Substitutions in a nanobody against a bacterial fasciclin

The target was a bacterial fasciclin, possibly a single domain of the full protein.

Target sequence: MGDSIVDIAVADGRFTTLVAAVQAAGLAETLAGEGSFTVFAPTDDAFAALPEGTVEGLLNDIPALTDILLYHVVDGAVPAETVVTLDSATTLQGSDVTIEVRDGNVFLNGDVQVIITDIQASNGIIHVIDGVLLPQ

Starting nanobody (VHH): DVQLVESGGGLVQPGGSLRLSCAASGDISRLHNIGWYRQAPGKQRELVATIFRSGLIIYADSVKGRFTISRDNAKNTVYLQMNSLRPEDTAVYYCNAIKRISKRRRADYWGQGTLVTVSS

Co-folded model of the target and the binder:
């Protein structure tokens, strides 16, 4: 078993909310499996920036939770040097995330910043973000 | 730079209904969400319902099926329709909005609150 995206997120300690959400939605096996994914992974601090009570509400609405989680995943391994060339990326949820570079920083959907890039996993790439992406 | 004004609170009998309004004004174009929290005396503030710019709606479990949040974009107003009211719904209801969702740049806005009393 190599270090999959899920293995890295579990071991890191900054992604406990993301891991719990992925497990609740039944996506852990999908994201731990073979293939190639890019995950824009919100930290626990990113989830804390949502209005209080939002995470609890999503855990009680699995279809909505699943929709949001898949909005953080792009099919294929997309390194940061490719991300910065794109105006958008289509997610597994089906909607696009917009991509913008401002002052040398990458912003998703106009507001969410990529803070750590190119964490290599056996099944793809993790980019760490400072906010939760919501489909537009 | 964002003002939120609640209205619609009052006294109602158990089983009754009320509709709360939250009118938003000022620099509101980048609000991420707008919604309702409530605080009963001696208790912590809790989420009631919120609607995100995307149309995502989150309800607290205690109000699901009884309360409905909605938005009128032409009036920049969010409504909370409260049906089948119970004495435990008695609280001050506050409108809340968040302008930025990143922890580094988050900005919260709160209204003054409107009292809802559910009592025989």
């Amino acid at each position: 078993m190599g270090d999959s995206i899920v293995d890295i997120a579990v071991a890191d300690g900054r992604f406990t909310t993301l891991v719990a959400a992925v497990q609740a939605a039944g996506l852990a096996e999908t994201l731990a499996g073979e293939g190639s994914f890019t995950v824009f992974a919100p930290t626990d601090d990113a989830f804390a920036a949502l209005p209080e009570g939002t995470v609890e509400g999503l855990l009680n609405d699995i279809p909505a939770l699943t929709d949001i989680l898949l909005y953080h995943v792009v099919d294929g391994a997309v390194p940061a040097e490719t991300v910065v060339t794109l105006d958008s990326a289509t997610t597994l949820q089906g909607s696009d995330v917009t991509i913008e570079v401002r002052d040398g920083n990458v912003f998703l959907n106009g507001d969410v910043q990529v803070i750590i890039t190119d964490i290599q996993a056996s099944n793809g790439i993790i980019h760490v973000i400072d906010g939760v992406l919501l489909p537009q | 730079d964002v003002q939120l004004v609640e209205s619609g609170g009052g006294l109602v009998q158990p089983g009754g209904s009320l509709r709360l309004s939250c009118a938003a004004s000022g620099d509101i174009s980048r609000l991420h969400n707008i919604g309702w929290y409530r605080q009963a005396p001696g208790k912590q503030r809790e989420l009631v319902a919120t609607i995100f710019r995307s149309g995502l709606i989150i309800y607290a479990d205690s109000v699901k099926g009884r309360f409905t949040i909605s938005r009128d974009n032409a009036k920049n107003t969010v409504y909370l329709q409260m049906n089948s009211l119970r004495p435990e719904d008695t609280a001050v209801y506050y409108c809340n909005a968040i302008k930025r969702i990143s922890k580094r740049r988050r900005a919260d806005y709160w209204g003054q609150g409107t009292l809802v009393t559910v009592s025989s």

The starting site centred on the helix and loop residues from target A48 to N60, together with I68 and L134. Residues are numbered sequentially along each chain, not by an antibody scheme. All structures and binding outcomes here were computed, not measured.

Binder N33, F52 and I98 gathered around target P51, while L56 and I58 in CDR2 covered neighbouring, largely nonpolar surface. Binder Y37 and K64 in the framework and R106 in CDR3 formed hydrogen bonds to the target backbone.

Trial 1 combined R30S in CDR1 with S102G in CDR3. Neither original residue touched the target consistently. The model suggested that the pair left recognition about the same, and the starting design was kept. The pose changed, but neither new residue found a steady contact, which may explain the indifference.

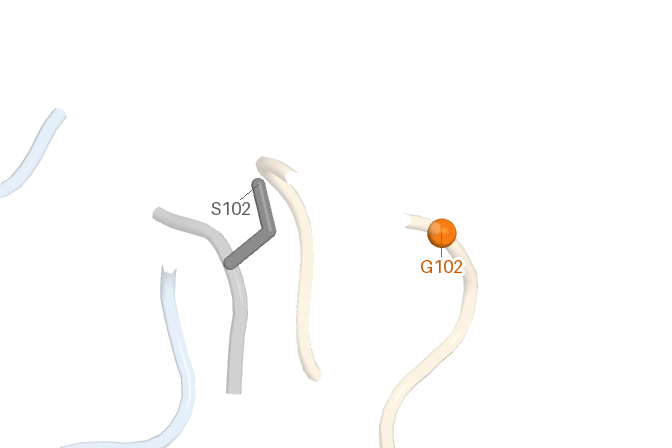
S102G, with the old binder laid onto the new pose and no target residue near enough to draw; close-ups show old side chains in gray, new ones in orange and target residues in blue. Throughout, dashed lines are the polar contacts of just the one model drawn; some don't hold up in repeat predictions, and the text doesn't count them.

Trial 2 made I58Y in CDR2, where isoleucine lay against target T54, G57 and L58. Affinity was predicted to decrease sharply, and the variant could not be placed on the target with confidence. Glycine lets a side chain approach the helix closely, and a tyrosine ring may have been too large for that fit.

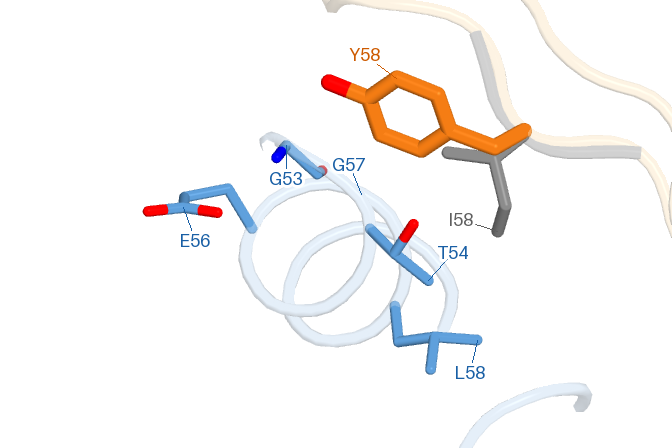
I58Y laid onto the earlier pose, with target G53, T54, E56, G57 and L58.

Trial 3 paired N33P in CDR1 with S102G. N33 rested on target P51, and S102 had no steady partner. The change seemed to hurt predicted binding badly, leaving no reliable pose. Proline removes a backbone NH and restricts the chain, so it may have distorted CDR1, although it was not tested alone.

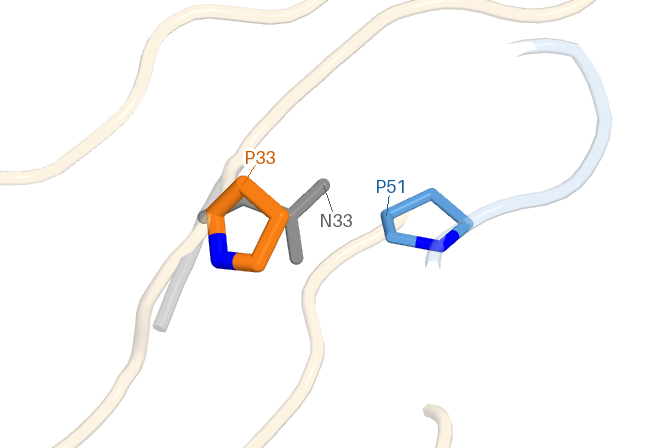
N33P laid onto the earlier pose, beside target P51.

Trial 4 introduced N33Y, again beside target P51, and R106F in CDR3, where arginine hydrogen-bonded to the backbone of target A48, A49 and L50. With both introduced, computed affinity fell steeply, and no convincing complex emerged. A phenylalanine side chain cannot donate those bonds, and tyrosine may have crowded P51. Either could have been responsible.

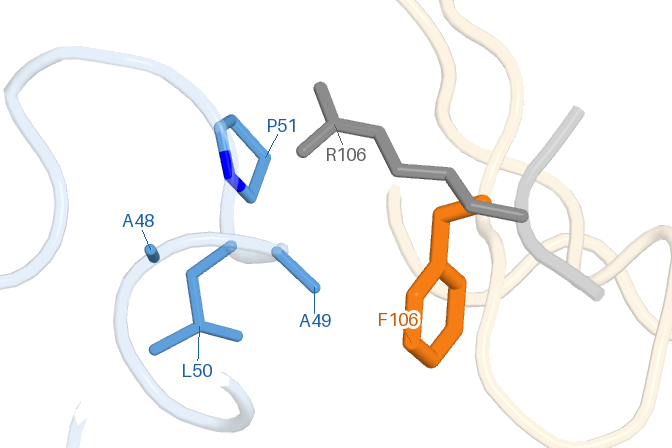
R106F with target A48, A49, L50 and P51.

Trial 5 made F52R and I58G in CDR2. F52 touched target P51, T54 and L134, and I58 covered the adjoining helix. Relative to the best design so far, predicted affinity decreased greatly, and the pose became uncertain. Exchanging a ring for a charge while deleting another side chain probably removed much of the hydrophobic contact.

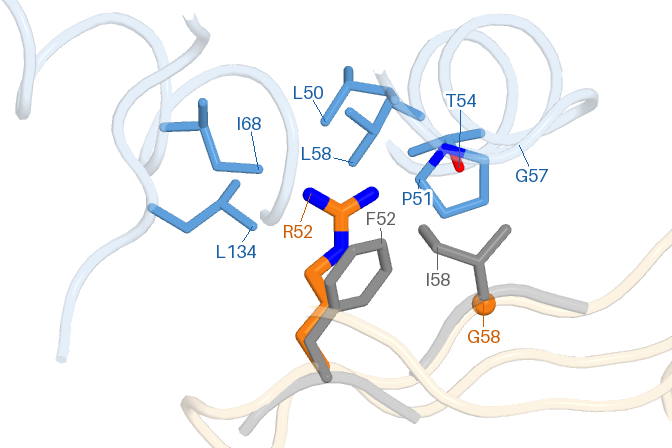
F52R and I58G laid onto the earlier pose, near target P51, T54, G57, L58 and L134.

Trial 6 repeated I58Y against the target helix and added R105G in CDR3, at a residue with no lasting contact. The model suggested that the pair severely hindered recognition, and it offered no dependable pose. Since I58Y had fared similarly alone, the result said little about R105G.

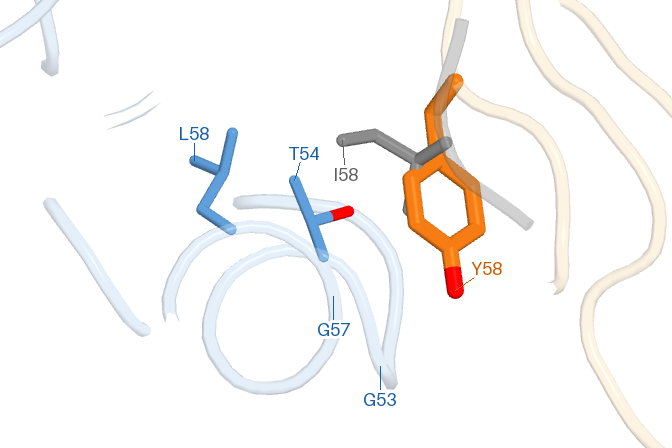
I58Y with target G53, T54, G57 and L58.

Trial 7 tested I98F in CDR3, where isoleucine leaned on target P51. Affinity was expected to drop by a large margin, and the binder had no well-defined placement. The space beside P51, shared with binder N33 and F52, may have been too tight for another rigid ring.

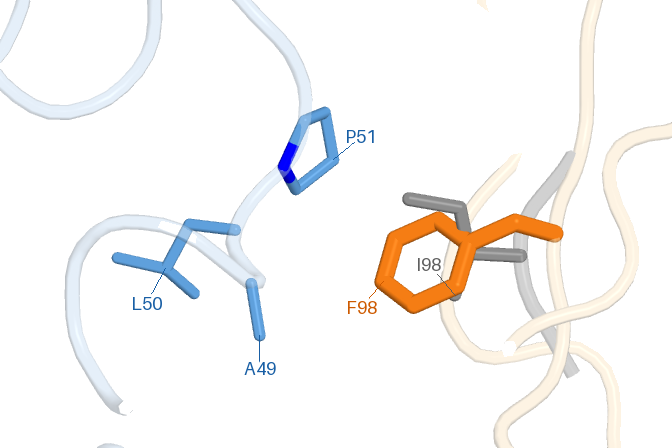
I98F with target A49, L50 and P51.

Trial 8 combined I58R, facing target T54, G57 and L58, with S102N, at a position without a regular partner. These substitutions seemed to do great harm to modelled binding, and no trustworthy contacts could be read. Long, charged arginine was plausibly a poor replacement for a compact hydrophobe, though its effect was not isolated.

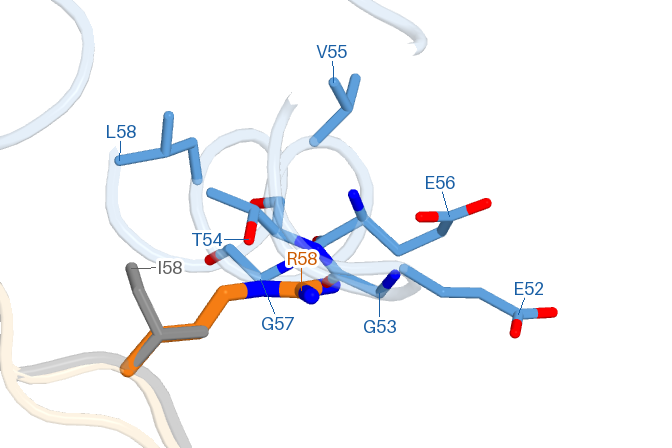
I58R laid onto the earlier pose, along target E52 to L58.

Trial 9 made N33G, removing a side chain from target P51, and R104I in CDR3, where arginine had no stable contact. With these in place, predicted affinity fell far below that of the starting design, and the pose was unresolved. Glycine may have cost packing and loosened CDR1, but an effect of R104I on its own loop could not be excluded.

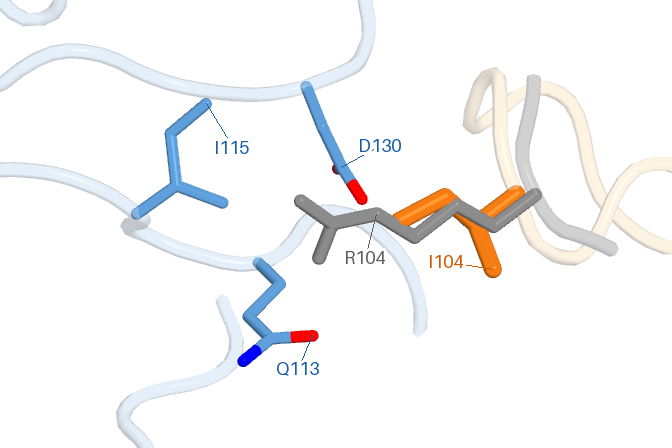
R104I with target Q113, I115 and D130.

Trial 10 paired H32F in CDR1 with K103R in CDR3. H32 only grazed target L50 and L134, and K103 just reached target D130. Predicted affinity increased over the best design so far, and both substitutions were carried forward. F32 settled against target L50, P51 and L134, while R103 lay against D130 and formed a salt bridge with it. Binder I58 lost its contact with target T54. Phenylalanine probably suited the nonpolar patch better than histidine, and arginine's longer reach may have helped it engage the carboxylate. The gain could not be assigned to either alone.

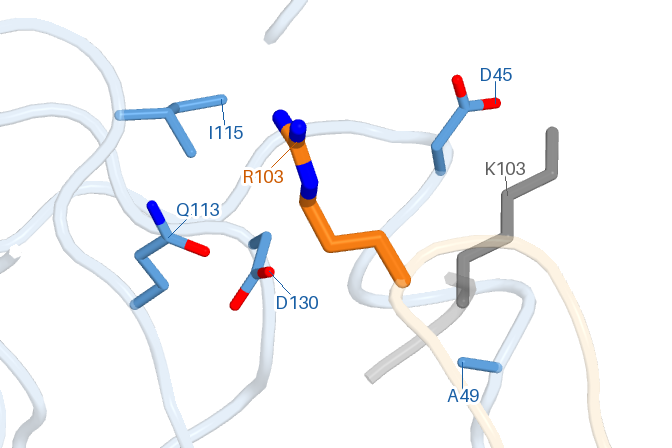
K103R with target D45, A49, Q113, I115 and D130.

Trial 11 made L56W in CDR2 and R103I. L56 now touched target I68 and L134, and R103 held the salt bridge to D130. The model suggested a large loss of recognition, with no credible pose. Isoleucine cannot pair with a charge, and tryptophan may have overfilled the leucine's space.

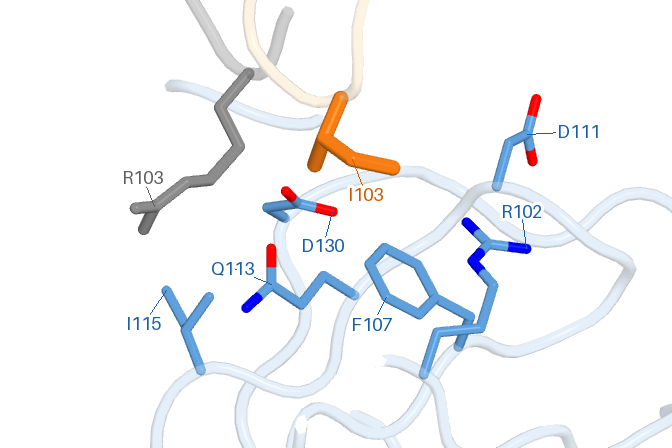
R103I laid onto the earlier pose, near target F107, D111, Q113 and D130.

Trial 12 tested F32V, replacing the ring that lay on target L50, P51 and L134. Affinity was predicted to decrease. V32 kept no steady contact, probably because it was too short to reach the patch. Hydrophobic character alone therefore seemed insufficient at this position.

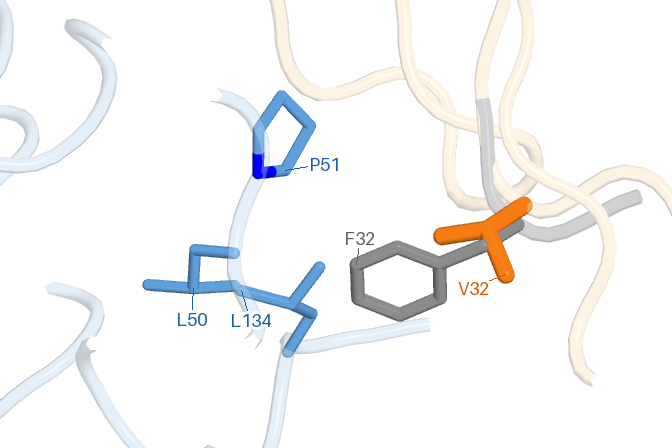
F32V with target L50, P51 and L134.

Trial 13 combined F52L and I58Y. F52 sat on target P51, T54 and L134, and I58 on G57 and L58. The change seemed to hurt computed binding severely, and no clear arrangement was found. Shrinking residue 52 did not rescue the tyrosine at 58, and may have given up useful aromatic contact as well.

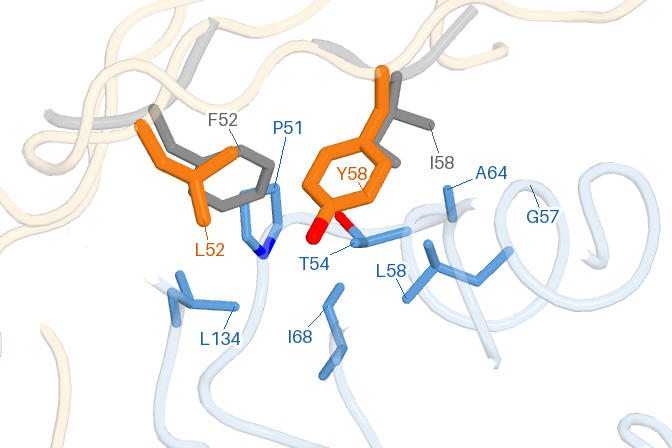
I58Y and F52L near target P51, T54, G57, L58 and L134.

Trial 14 made F32V and F52Y, altering both rings that shared target P51 and L134. With the pair introduced, modelled affinity fell sharply, and the complex could not be placed reliably. The loss exceeded that of F32V alone, suggesting that the tyrosine hydroxyl was unwelcome on this mostly nonpolar surface, at least alongside V32.

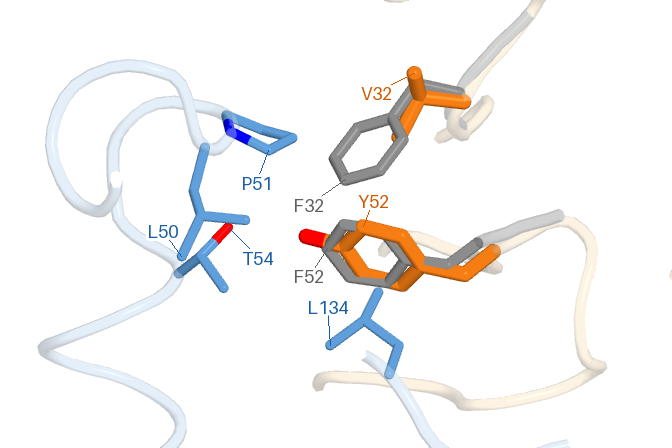
F52Y and F32V laid onto the earlier pose, with target L50, P51, T54 and L134.

Trial 15 tested S54T in CDR2, where serine brushed target L134, P135 and Q136. Against the best design so far, predicted affinity increased, and the substitution was kept. The binder's new T54 packed against target L134. Threonine retains the hydroxyl and adds a methyl group, which probably closed a small gap beside the leucine.

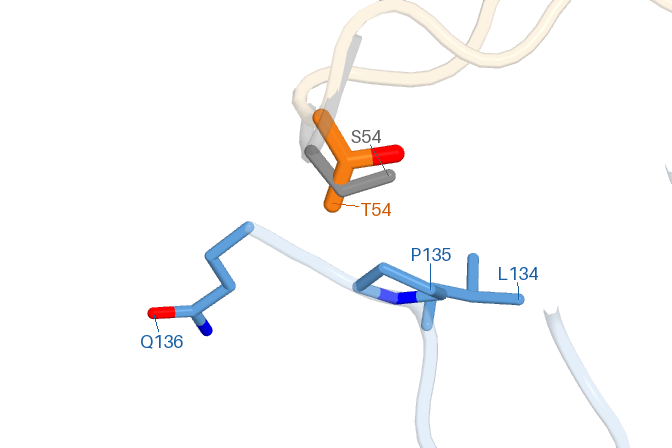
S54T with target L134, P135 and Q136.

Trial 16 paired N33I, at the contact with target P51, with L56M, at the contact with target I68 and L134. The model suggested that recognition was greatly hindered, and it settled on no secure pose. Branched isoleucine may have fitted poorly, or flexible methionine may have packed less well, but there were no contacts to decide between them.

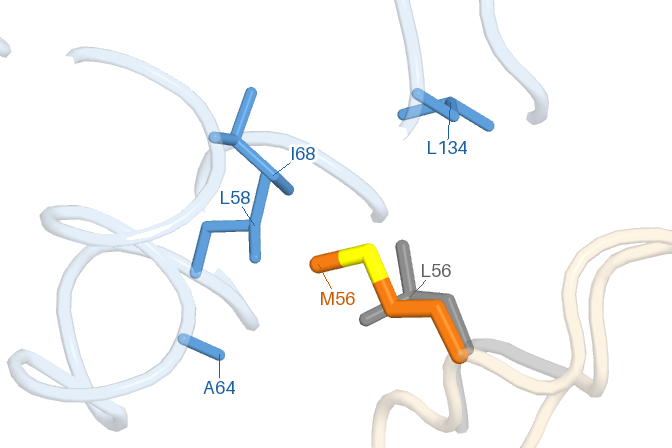
L56M laid onto the earlier pose, with target L58, A64, I68 and L134.

Trial 17 combined N33S with R100H in CDR3. N33 still rested on target P51, and R100 by now formed a salt bridge with target D111. Affinity was expected to decline, and the pair was not kept. S33 scarcely reached P51 and H100 had no consistent partner, although binder I101 gained a contact with target A49. The lost packing, the lost charge pair or both probably outweighed that gain.

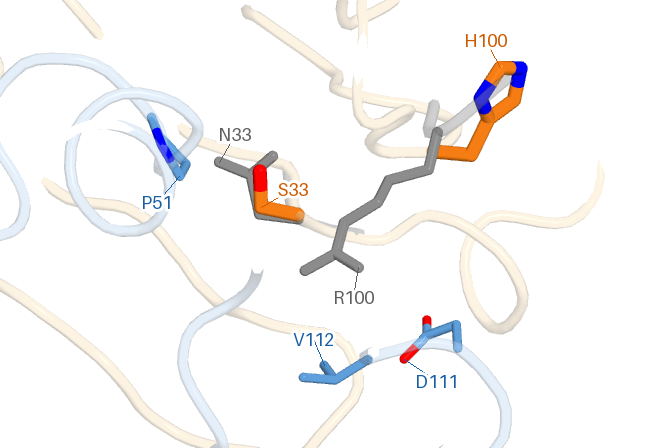
N33S and R100H with target P51, D111 and V112.

The best design overall came from trial 15 and carried H32F, S54T and K103R. It was predicted to bind far better than the starting nanobody, with moderate confidence in its interface.

Final sequence: DVQLVESGGGLVQPGGSLRLSCAASGDISRLFNIGWYRQAPGKQRELVATIFRTGLIIYADSVKGRFTISRDNAKNTVYLQMNSLRPEDTAVYYCNAIKRISRRRRADYWGQGTLVTVSS

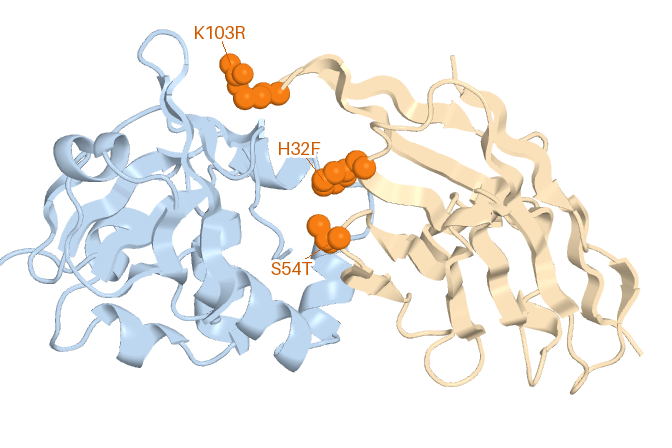
The whole final complex, with the target in pale blue, the binder in pale orange and side chains that differ from the start as orange spheres.

The predictions favored a close, mostly nonpolar fit around target P51 and L134. On the binder, that meant phenylalanines at 32 and 52, threonine at 54, and aliphatic side chains at L56, I58 and I98. N33 was best left beside P51, although every replacement there came with a second substitution.

Around that core, they favored arginines in CDR3. In the final model, R100 paired with target D111, and R106 hydrogen-bonded to the backbone of target A49 and L50. R103 bridged to target D130, hydrogen-bonded to Q113 and lay across F107, D111, V112 and Q113. Binder framework residues Y37, L47, D61 and K64 added contacts with target E52, G53 and N60, but were never varied.

The clearest things to avoid were aromatic bulk at binder positions 58 and 98 and a short side chain at 32. Paired substitutions also argued, less directly, against polar or charged groups at 52 and 58 and against removing the contacting arginines. The predicted gains came from modestly enlarging residues that had only just reached the target, while leaving the established contact residues in place.